Designing an antibody Fv against a Gordonibacter helix-turn-helix regulator

A lone phenylalanine stands out among the mostly polar and charged residues of the binding site on this target, a helix-turn-helix transcriptional regulator from Gordonibacter sp.

Target sequence: MLTIAAVFALNESTFAQRRIFADLDLSMPEQSMFASIDAGCTTLGQQRGLTTREVEVLQLLCKGRSTSYIAESLFISENTVRSHAKHIYAKLDVHSKQKILDLIAAH

Starting Fv: VH: QVQLQQSGPELVKPGASVKISCKASGYTFTDHDVSWVKQRPGEGPEWIGRIFPADGETSSTGKFKDKATLTADKSSNTAYIHLSSLTSEDSAVYFCARFSDDDHFDYWGQGTTLTVSS VL: DIQMTQSPASLSASVGEAVTITCRLSENVKIFVAWYQQKQGKSPQLLVYRASTLGEGVPSRFSGSGSGTQFSLKINSLQPEDFGTYYCQHVHSDPFTFGGGTKLEIK

Backbone model:
């Protein structure tokens, strides 16, 4: 199973972004897919007790954004992005990116 | 209100071990990392490391990797530092501190004085 | 480890004066420096984070500035309660490090 740091590394490219979304409905327009991801992350966050900041990080992670992009977007250090991701993984009790995508798609 | 309550002062002999506790209240313990900081008299603070209570993973300086072991007990909302093979160099005040979402320590414990004396 | 050189090491000033404390780092930490005040026998207390953001409840006479490798804390119109020791800290990456401190005495 990949570490949280390895998941962030996979999210730094267009290829990784498209692989993350491969299990979502490919017939959806891209804008609809991102809105579905945002809503799914919000619902999952409410269900699993994620903080507001953790939901913001989760949404960007699931959209394939890099650690650097997330850090700049939220005005926090890359080190703190990694900390949020570790807290997210522990609260979601997930061990792979496929499990994250399955949780988002199930809402 | 957020509070970090540390265990009381320790007086120990060289070669012994000690475990200092930091009980968190007023927030969800698994939402924030806890760091440990050493401060010798007349010196500045020195970061030892941090623990992620959600999964128990730690990050620490190389200087402390063989000296200090960080743990957390989610059921009691308590973080611990275990210091081994104590020498007089380990005599200091030890603080726990909560790491915020925005890159600073927002709450500190009151400090635990450790005295290592023969 | 990122080295932090804080100056001056000690400082004496009168109530109503302004003082500036500086912190120079061996590596670029972007804006991820915090400043703390410590009274003798007490734990450190946050003043400033992300270089220039005041902590909650911190008087507006405190201000921080800087980015990269050089940072400053300024105290306008010193008050009697401002004596103590001041520390800079970076949190850009592990390990976090602190400056050596500035002891401020009020005449």
């Amino acid at each position: 199973m990949l570490t949280i740091a390895a998941v962030f590394a996979l999210n730094e490219s267009t290829f990784a972004q498209r692989r993350i979304f491969a299990d979502l409905d490919l017939s959806m327009p891209e804008q609809s897919m991102f809105a579905s991801i945002d809503a799914g992350c919000t619902t999952l966050g409410q269900q699993r007790g994620l903080t507001t900041r953790e939901v913001e990080v989760l949404q960007l992670l699931c959209k394939g954004r890099s650690t650097s992009y997330i850090a700049e977007s939220l005005f926090i250090s890359e080190n703190t992005v990694r900390s949020h991701a570790k807290h997210i993984y522990a609260k979601l009790d997930v061990h792979s990116k496929q499990k994250i995508l399955d949780l988002i798609a199930a809402h | 209100q957020v509070q970090l309550q540390q265990s009381g002062p320790e007086l120990v002999k060289p070669g012994a071990s000690v475990k200092i506790s930091c009980k968190a209240s007023g927030y969800t313990f698994t939402d924030h990392d806890v760091s440990w900081v050493k401060q010798r008299p007349g010196e500045g603070p020195e970061w030892i490391g941090r623990i992620f209570p959600a999964d128990g993973e730690t990050s620490s300086t190389g200087k402390f990797k063989d000296k200090a072991t960080l743990t957390a007990d989610k059921s009691s909302n308590t973080a611990y530092i275990h210091l081994s093979s104590l020498t007089s160099e380990d005599s200091a005040v030890y603080f726990c501190a909560r790491f915020s979402d925005d890159d600073h320590f927002d709450y500190w414990g009151q400090g635990t004085t450790l005295t290592v004396s023969s | 480890d990122i080295q932090m050189t804080q100056s001056p090491a000690s400082l004496s000033a009168s109530v109503g004066e302004a003082v500036t404390i500086t912190c120079r780092l061996s590596e670029n930490v972007k804006i991820f420096v915090a400043w703390y005040q410590q009274k003798q026998g007490k734990s450190p207390q946050l003043l400033v984070y992300r270089a220039s953001t005041l902590g909650e409840g911190v008087p507006s006479r405190f201000s921080g500035s800087g980015s990269g490798t050089q940072f400053s804390l300024k105290i306008n119109s010193l008050q009697p309660e401002d004596f103590g020791t001041y520390y800079c800290q970076h949190v850009h990456s592990d390990p976090f490090t602190f400056g050596g401190g500035t002891k401020l005495e009020i005449k």

That phenylalanine, F75, shares a loop with I76 and S77, and most of the remaining site is helical. Binder residues are marked HC (heavy chain) or LC (light chain), and unmarked residues are the target's. Numbering is sequential along each chain. All structures and effects here are computed predictions, and real binding may differ. The starting Fv is the initial running best.

1. Problem: Is LC H92N predicted to make the association less stable? Solution: No, predicted stability is about the same. In CDR-L3, histidine and asparagine alike only graze S77 and N79, so there is probably little to gain or lose. The edit is not kept.

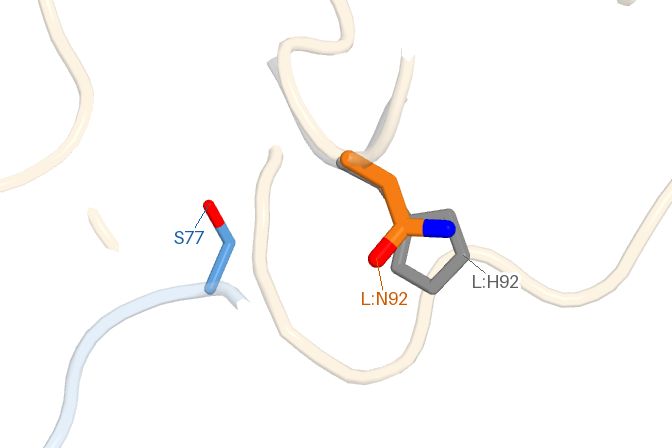
LC H92N near S77, with the old side chain gray, the new one orange and target residues blue. Throughout, dashed lines are the polar contacts of just the one model drawn; only those that persist from model to model count as bonds in the text.

2. Problem: Can I order HC D103L without expecting to lose binding? Solution: No, predicted binding drops sharply. This CDR-H3 aspartate rests against S77 and hydrogen-bonds to its backbone, its side chain and T80. The leucine variant cannot be placed reliably on the target, plausibly because a hydrocarbon side chain makes none of those bonds.

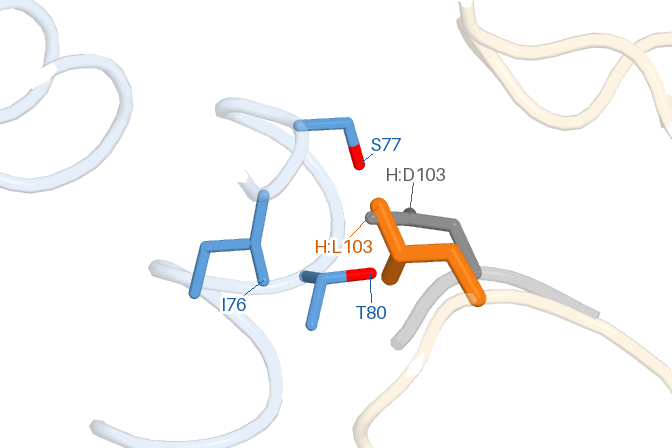
HC D103L laid onto the earlier design's pose, with I76, S77 and T80.

3. Problem: Suppose HC D101L were present. Would the model make this Fv a poorer binder? Solution: Yes, a poorer one is predicted. The CDR-H3 aspartate lies against R53 and H84, whereas leucine keeps only H84. HC D55 newly meets A90, but in this setting that apparently does not make up for the change. The edit is dropped.

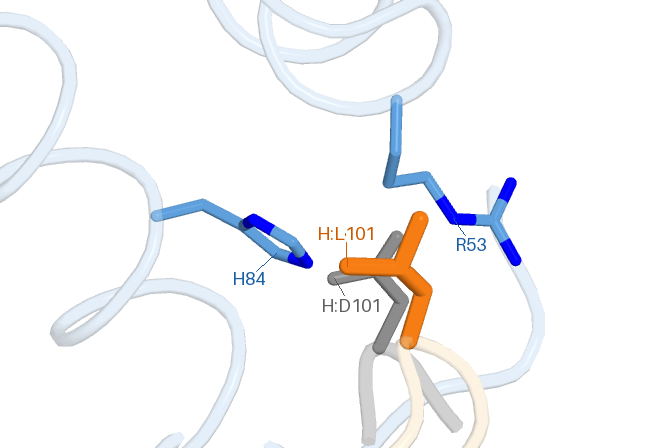
HC D101L with R53 and H84.

4. Problem: Where does HC E57D stand against the running best in predicted binding? Solution: Level with it. The shorter CDR-H2 acid keeps the salt bridge to K86 and also nestles against it. A flexible lysine can presumably reach either carboxylate. HC E57 stays.

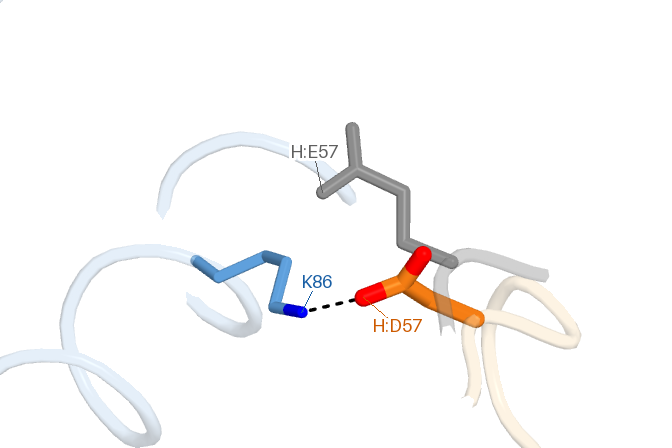
HC E57D with K86.

5. Problem: Is the LC F32M variant predicted to bind more tightly than the running best? Solution: No, less tightly. In CDR-L1, methionine covers I76 and S77 as phenylalanine does. HC D103 gains contact with I76, while HC D31 loses T51. The contacts give no clear cause, though a rigid ring may support this loop better than a flexible chain.

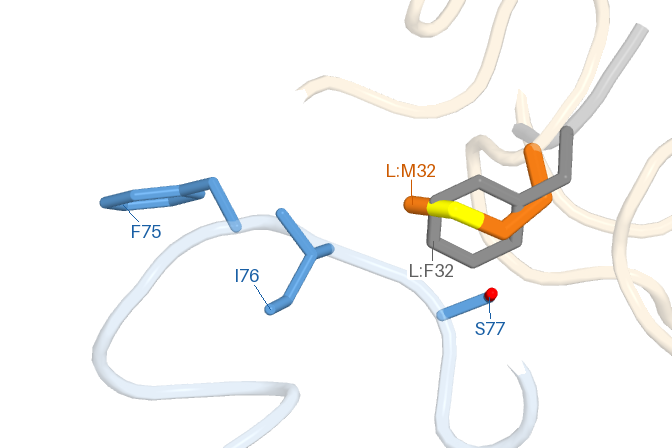
LC F32M with F75, I76 and S77.

6. Problem: Does HC D103Y make the modelled association less stable? Solution: Yes, it is predicted to be far less stable. The aspartate's bonds to S77 and T80 give way to no dependable binding arrangement. Tyrosine can hydrogen-bond, but its hydroxyl sits beyond a bulky ring, probably too far out for these partners.

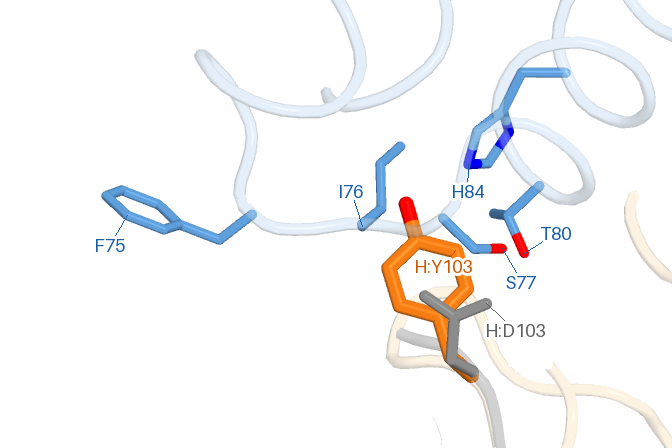
HC D103Y laid onto the earlier design's pose, with F75, I76, S77, T80 and H84.

7. Problem: Can I order LC D94H and expect to keep binding? Solution: Yes, binding is predicted to hold steady. The CDR-L3 aspartate hydrogen-bonds to N79, which histidine merely brushes, and HC R50 also loses its bond to N79. These bonds appear to contribute little, perhaps because water can replace them. LC D94 stays.

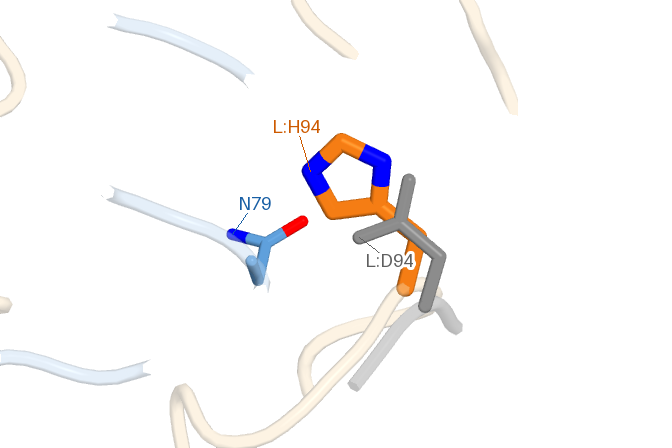
LC D94H with N79.

8. Problem: With HC D102E present, would a poorer binder be expected? Solution: No, the prediction is about as good as before. Both acids form a salt bridge from CDR-H3 to R53, whose long side chain seems to accommodate the extra methylene. The running best is unchanged.

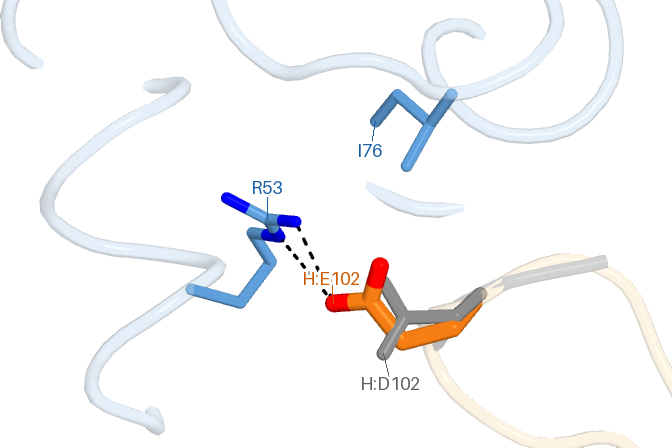
HC D102E with R53 and I76.

9. Problem: Where does the HC A54V variant stand in predicted binding? Solution: Ahead of the running best. Alanine in CDR-H2 hardly reaches A90, but valine sits against both H87 and A90. Neighbouring HC D55 also gains contact and a salt bridge with K86. The added methyl groups probably fill a gap beside the helix and settle the loop. HC A54V joins the running best.

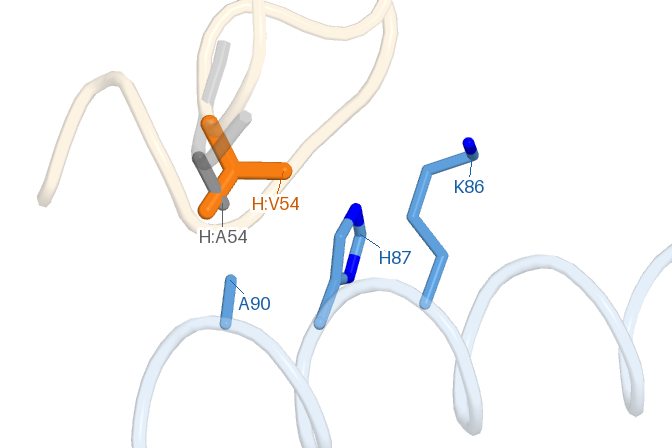
HC A54V with K86, H87 and A90.

10. Problem: Does HC D103H give tighter computed binding than the running best? Solution: No, predicted binding is far weaker. With the aspartate that engages S77 and T80 replaced, the model finds no convincing placement for the Fv. Imidazole is polar, but likely lacks the shape and charge to stand in for a carboxylate.

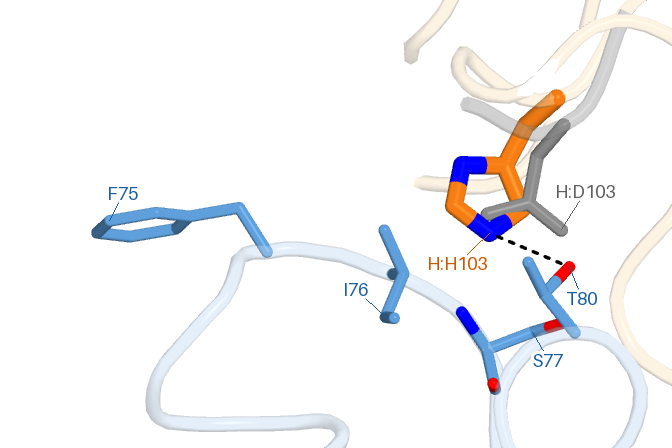
HC D103H with F75, I76, S77 and T80.

11. Problem: Is HC D103T expected to destabilize the association? Solution: Yes, predicted stability falls steeply. Threonine leans on I76 and makes none of the aspartate's bonds to S77 and T80. HC D102 gains a backbone hydrogen bond to T80 but loses its R53 salt bridge, HC D101 leaves H84, and LC R50 is no longer near the like-charged R53. Even a small polar substitute seems to unsettle CDR-H3.

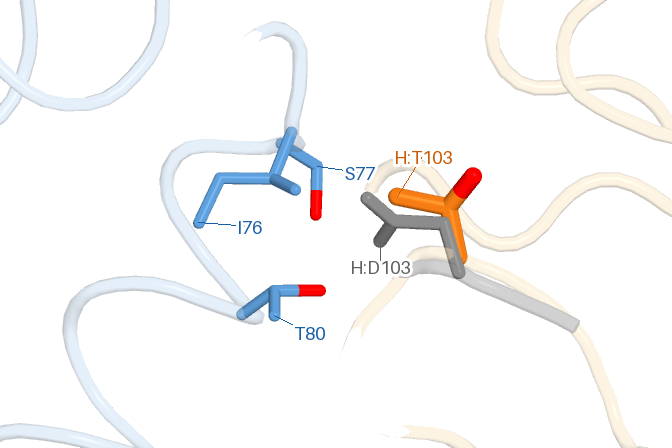
HC D103T with I76, S77 and T80.

12. Problem: Can I order HC D101L on the HC A54V background without expecting to lose binding? Solution: Yes, predicted binding improves. Here the aspartate touches R53 and H84, with a backbone hydrogen bond to H84. Leucine keeps that bond and lies against T80 and H84. The gain comes despite losing the HC D102 salt bridge to R53 and the hydrogen bonds from HC D33 to H87 and HC R50 to N79. Candidate 3 has neither the backbone bond nor the T80 contact, so HC V54 may seat the Fv where leucine can bury more surface. The running best becomes HC A54V + HC D101L.

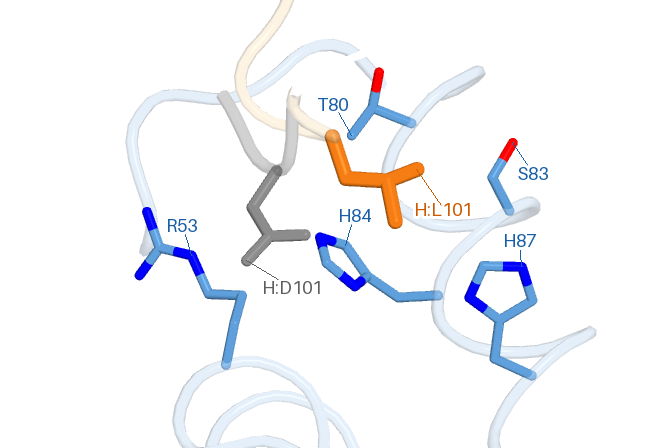
HC D101L with R53, T80, S83, H84 and H87.

13. Problem: Suppose LC H92N were added to this running best. Would the predicted binder be poorer? Solution: No, it is modelled as about equally good. Both side chains again only skim S77 and N79. HC R50 regains its hydrogen bond to N79, further suggesting that this bond matters little. The edit is not kept.

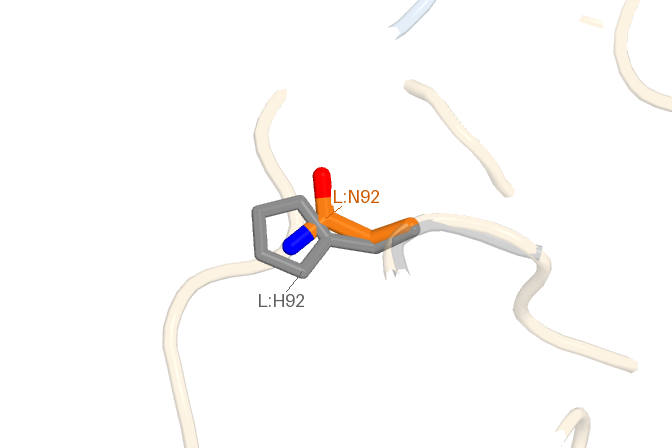
LC H92N, with no target residue close enough to be drawn.

14. Problem: How does LC K30R compare with the running best in predicted binding? Solution: They are level. The CDR-L1 lysine forms a salt bridge with E78, while arginine has no consistent target partner despite its equal charge. The bridge is apparently dispensable, and LC K30 stays.

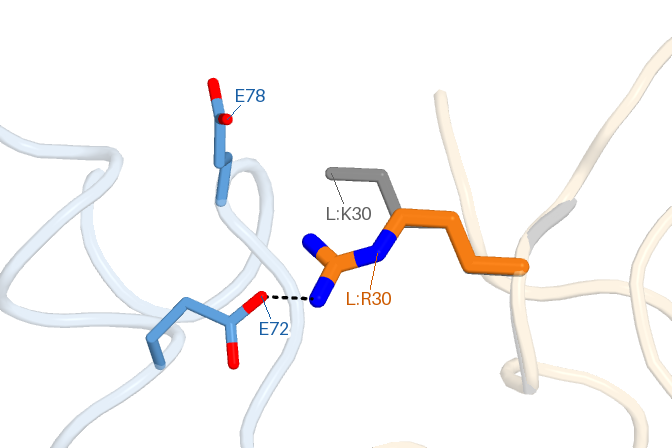
LC K30R with E72 and E78.

15. Problem: Is the LC F96E variant modelled as binding more tightly than the running best? Solution: No, less tightly. Either CDR-L3 residue makes only marginal contact with N79, but with glutamate HC L101 loses its contact with T80. The ring may help support CDR-H3, a role a charged side chain would fill poorly. LC F96 stays.

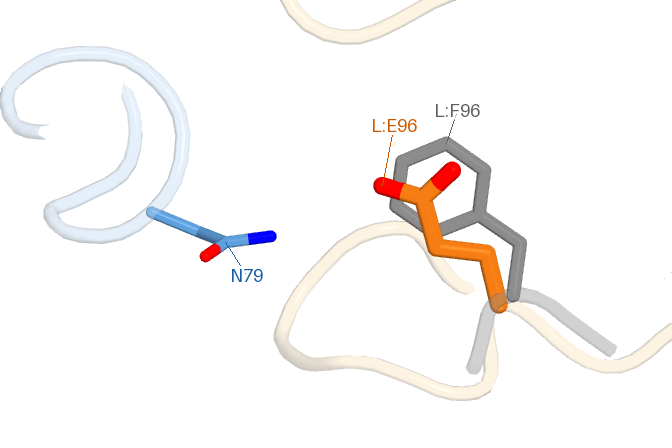
LC F96E with N79.

16. Problem: Does HC D103Q lower the predicted stability of the association? Solution: Yes, the computed drop is large. Glutamine still hydrogen-bonds to S77 and T80 and touches I76 and T80, but misses the S77 backbone. HC L101 loses its T80 contact and its backbone bond to H84. LC F32 reaches F75, and R53 regains its salt bridge with HC D102 but also lies near the like-charged LC R50. Hydrogen bonding alone seems insufficient without aspartate's short reach and charge.

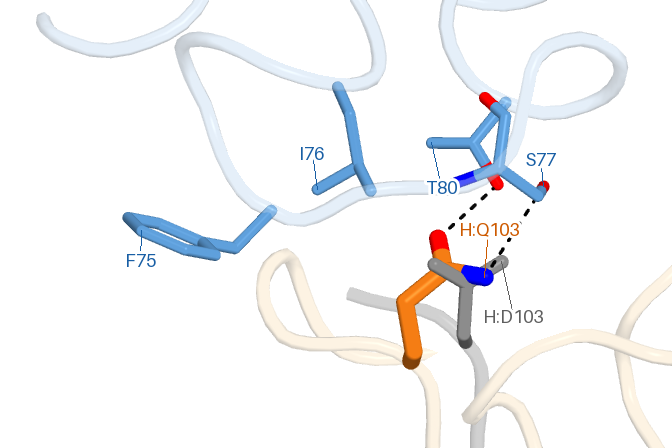
HC D103Q with F75, I76, S77 and T80.

The overall best is HC A54V + HC D101L. It is predicted to bind far better than the starting Fv, with moderate confidence in the modelled interface.

Final Fv: VH: QVQLQQSGPELVKPGASVKISCKASGYTFTDHDVSWVKQRPGEGPEWIGRIFPVDGETSSTGKFKDKATLTADKSSNTAYIHLSSLTSEDSAVYFCARFSLDDHFDYWGQGTTLTVSS VL: DIQMTQSPASLSASVGEAVTITCRLSENVKIFVAWYQQKQGKSPQLLVYRASTLGEGVPSRFSGSGSGTQFSLKINSLQPEDFGTYYCQHVHSDPFTFGGGTKLEIK

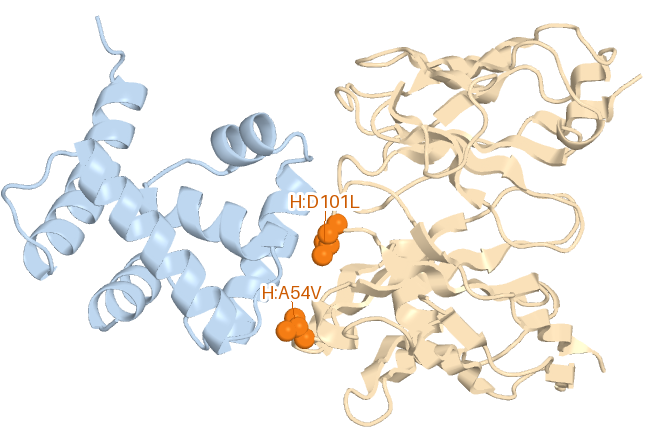
The whole final complex, with the target pale blue, the binder pale orange and side chains that differ from the start as orange spheres.

The predictions favor, above all, aspartate at HC 103 to engage the S77 backbone and the S77 and T80 hydroxyls. They also favor compact hydrophobic side chains along the helix: valine at HC 54 against H87 and A90 and, only with that valine present, leucine at HC 101 against T80 and H84. Phenylalanine is preferred at LC 32, over I76 and S77, and at LC 96.

In the final model, acids at HC 55 and HC 57 pair with K86 and HC D31 pairs with K91, though of these only HC 57 is varied, and it accepts either acid. Polar contacts to R53, E78 and N79 look more expendable. The predictions argue against replacing HC D103, even with a polar residue, against methionine at LC 32 or glutamate at LC 96, and against judging HC D101L apart from its background.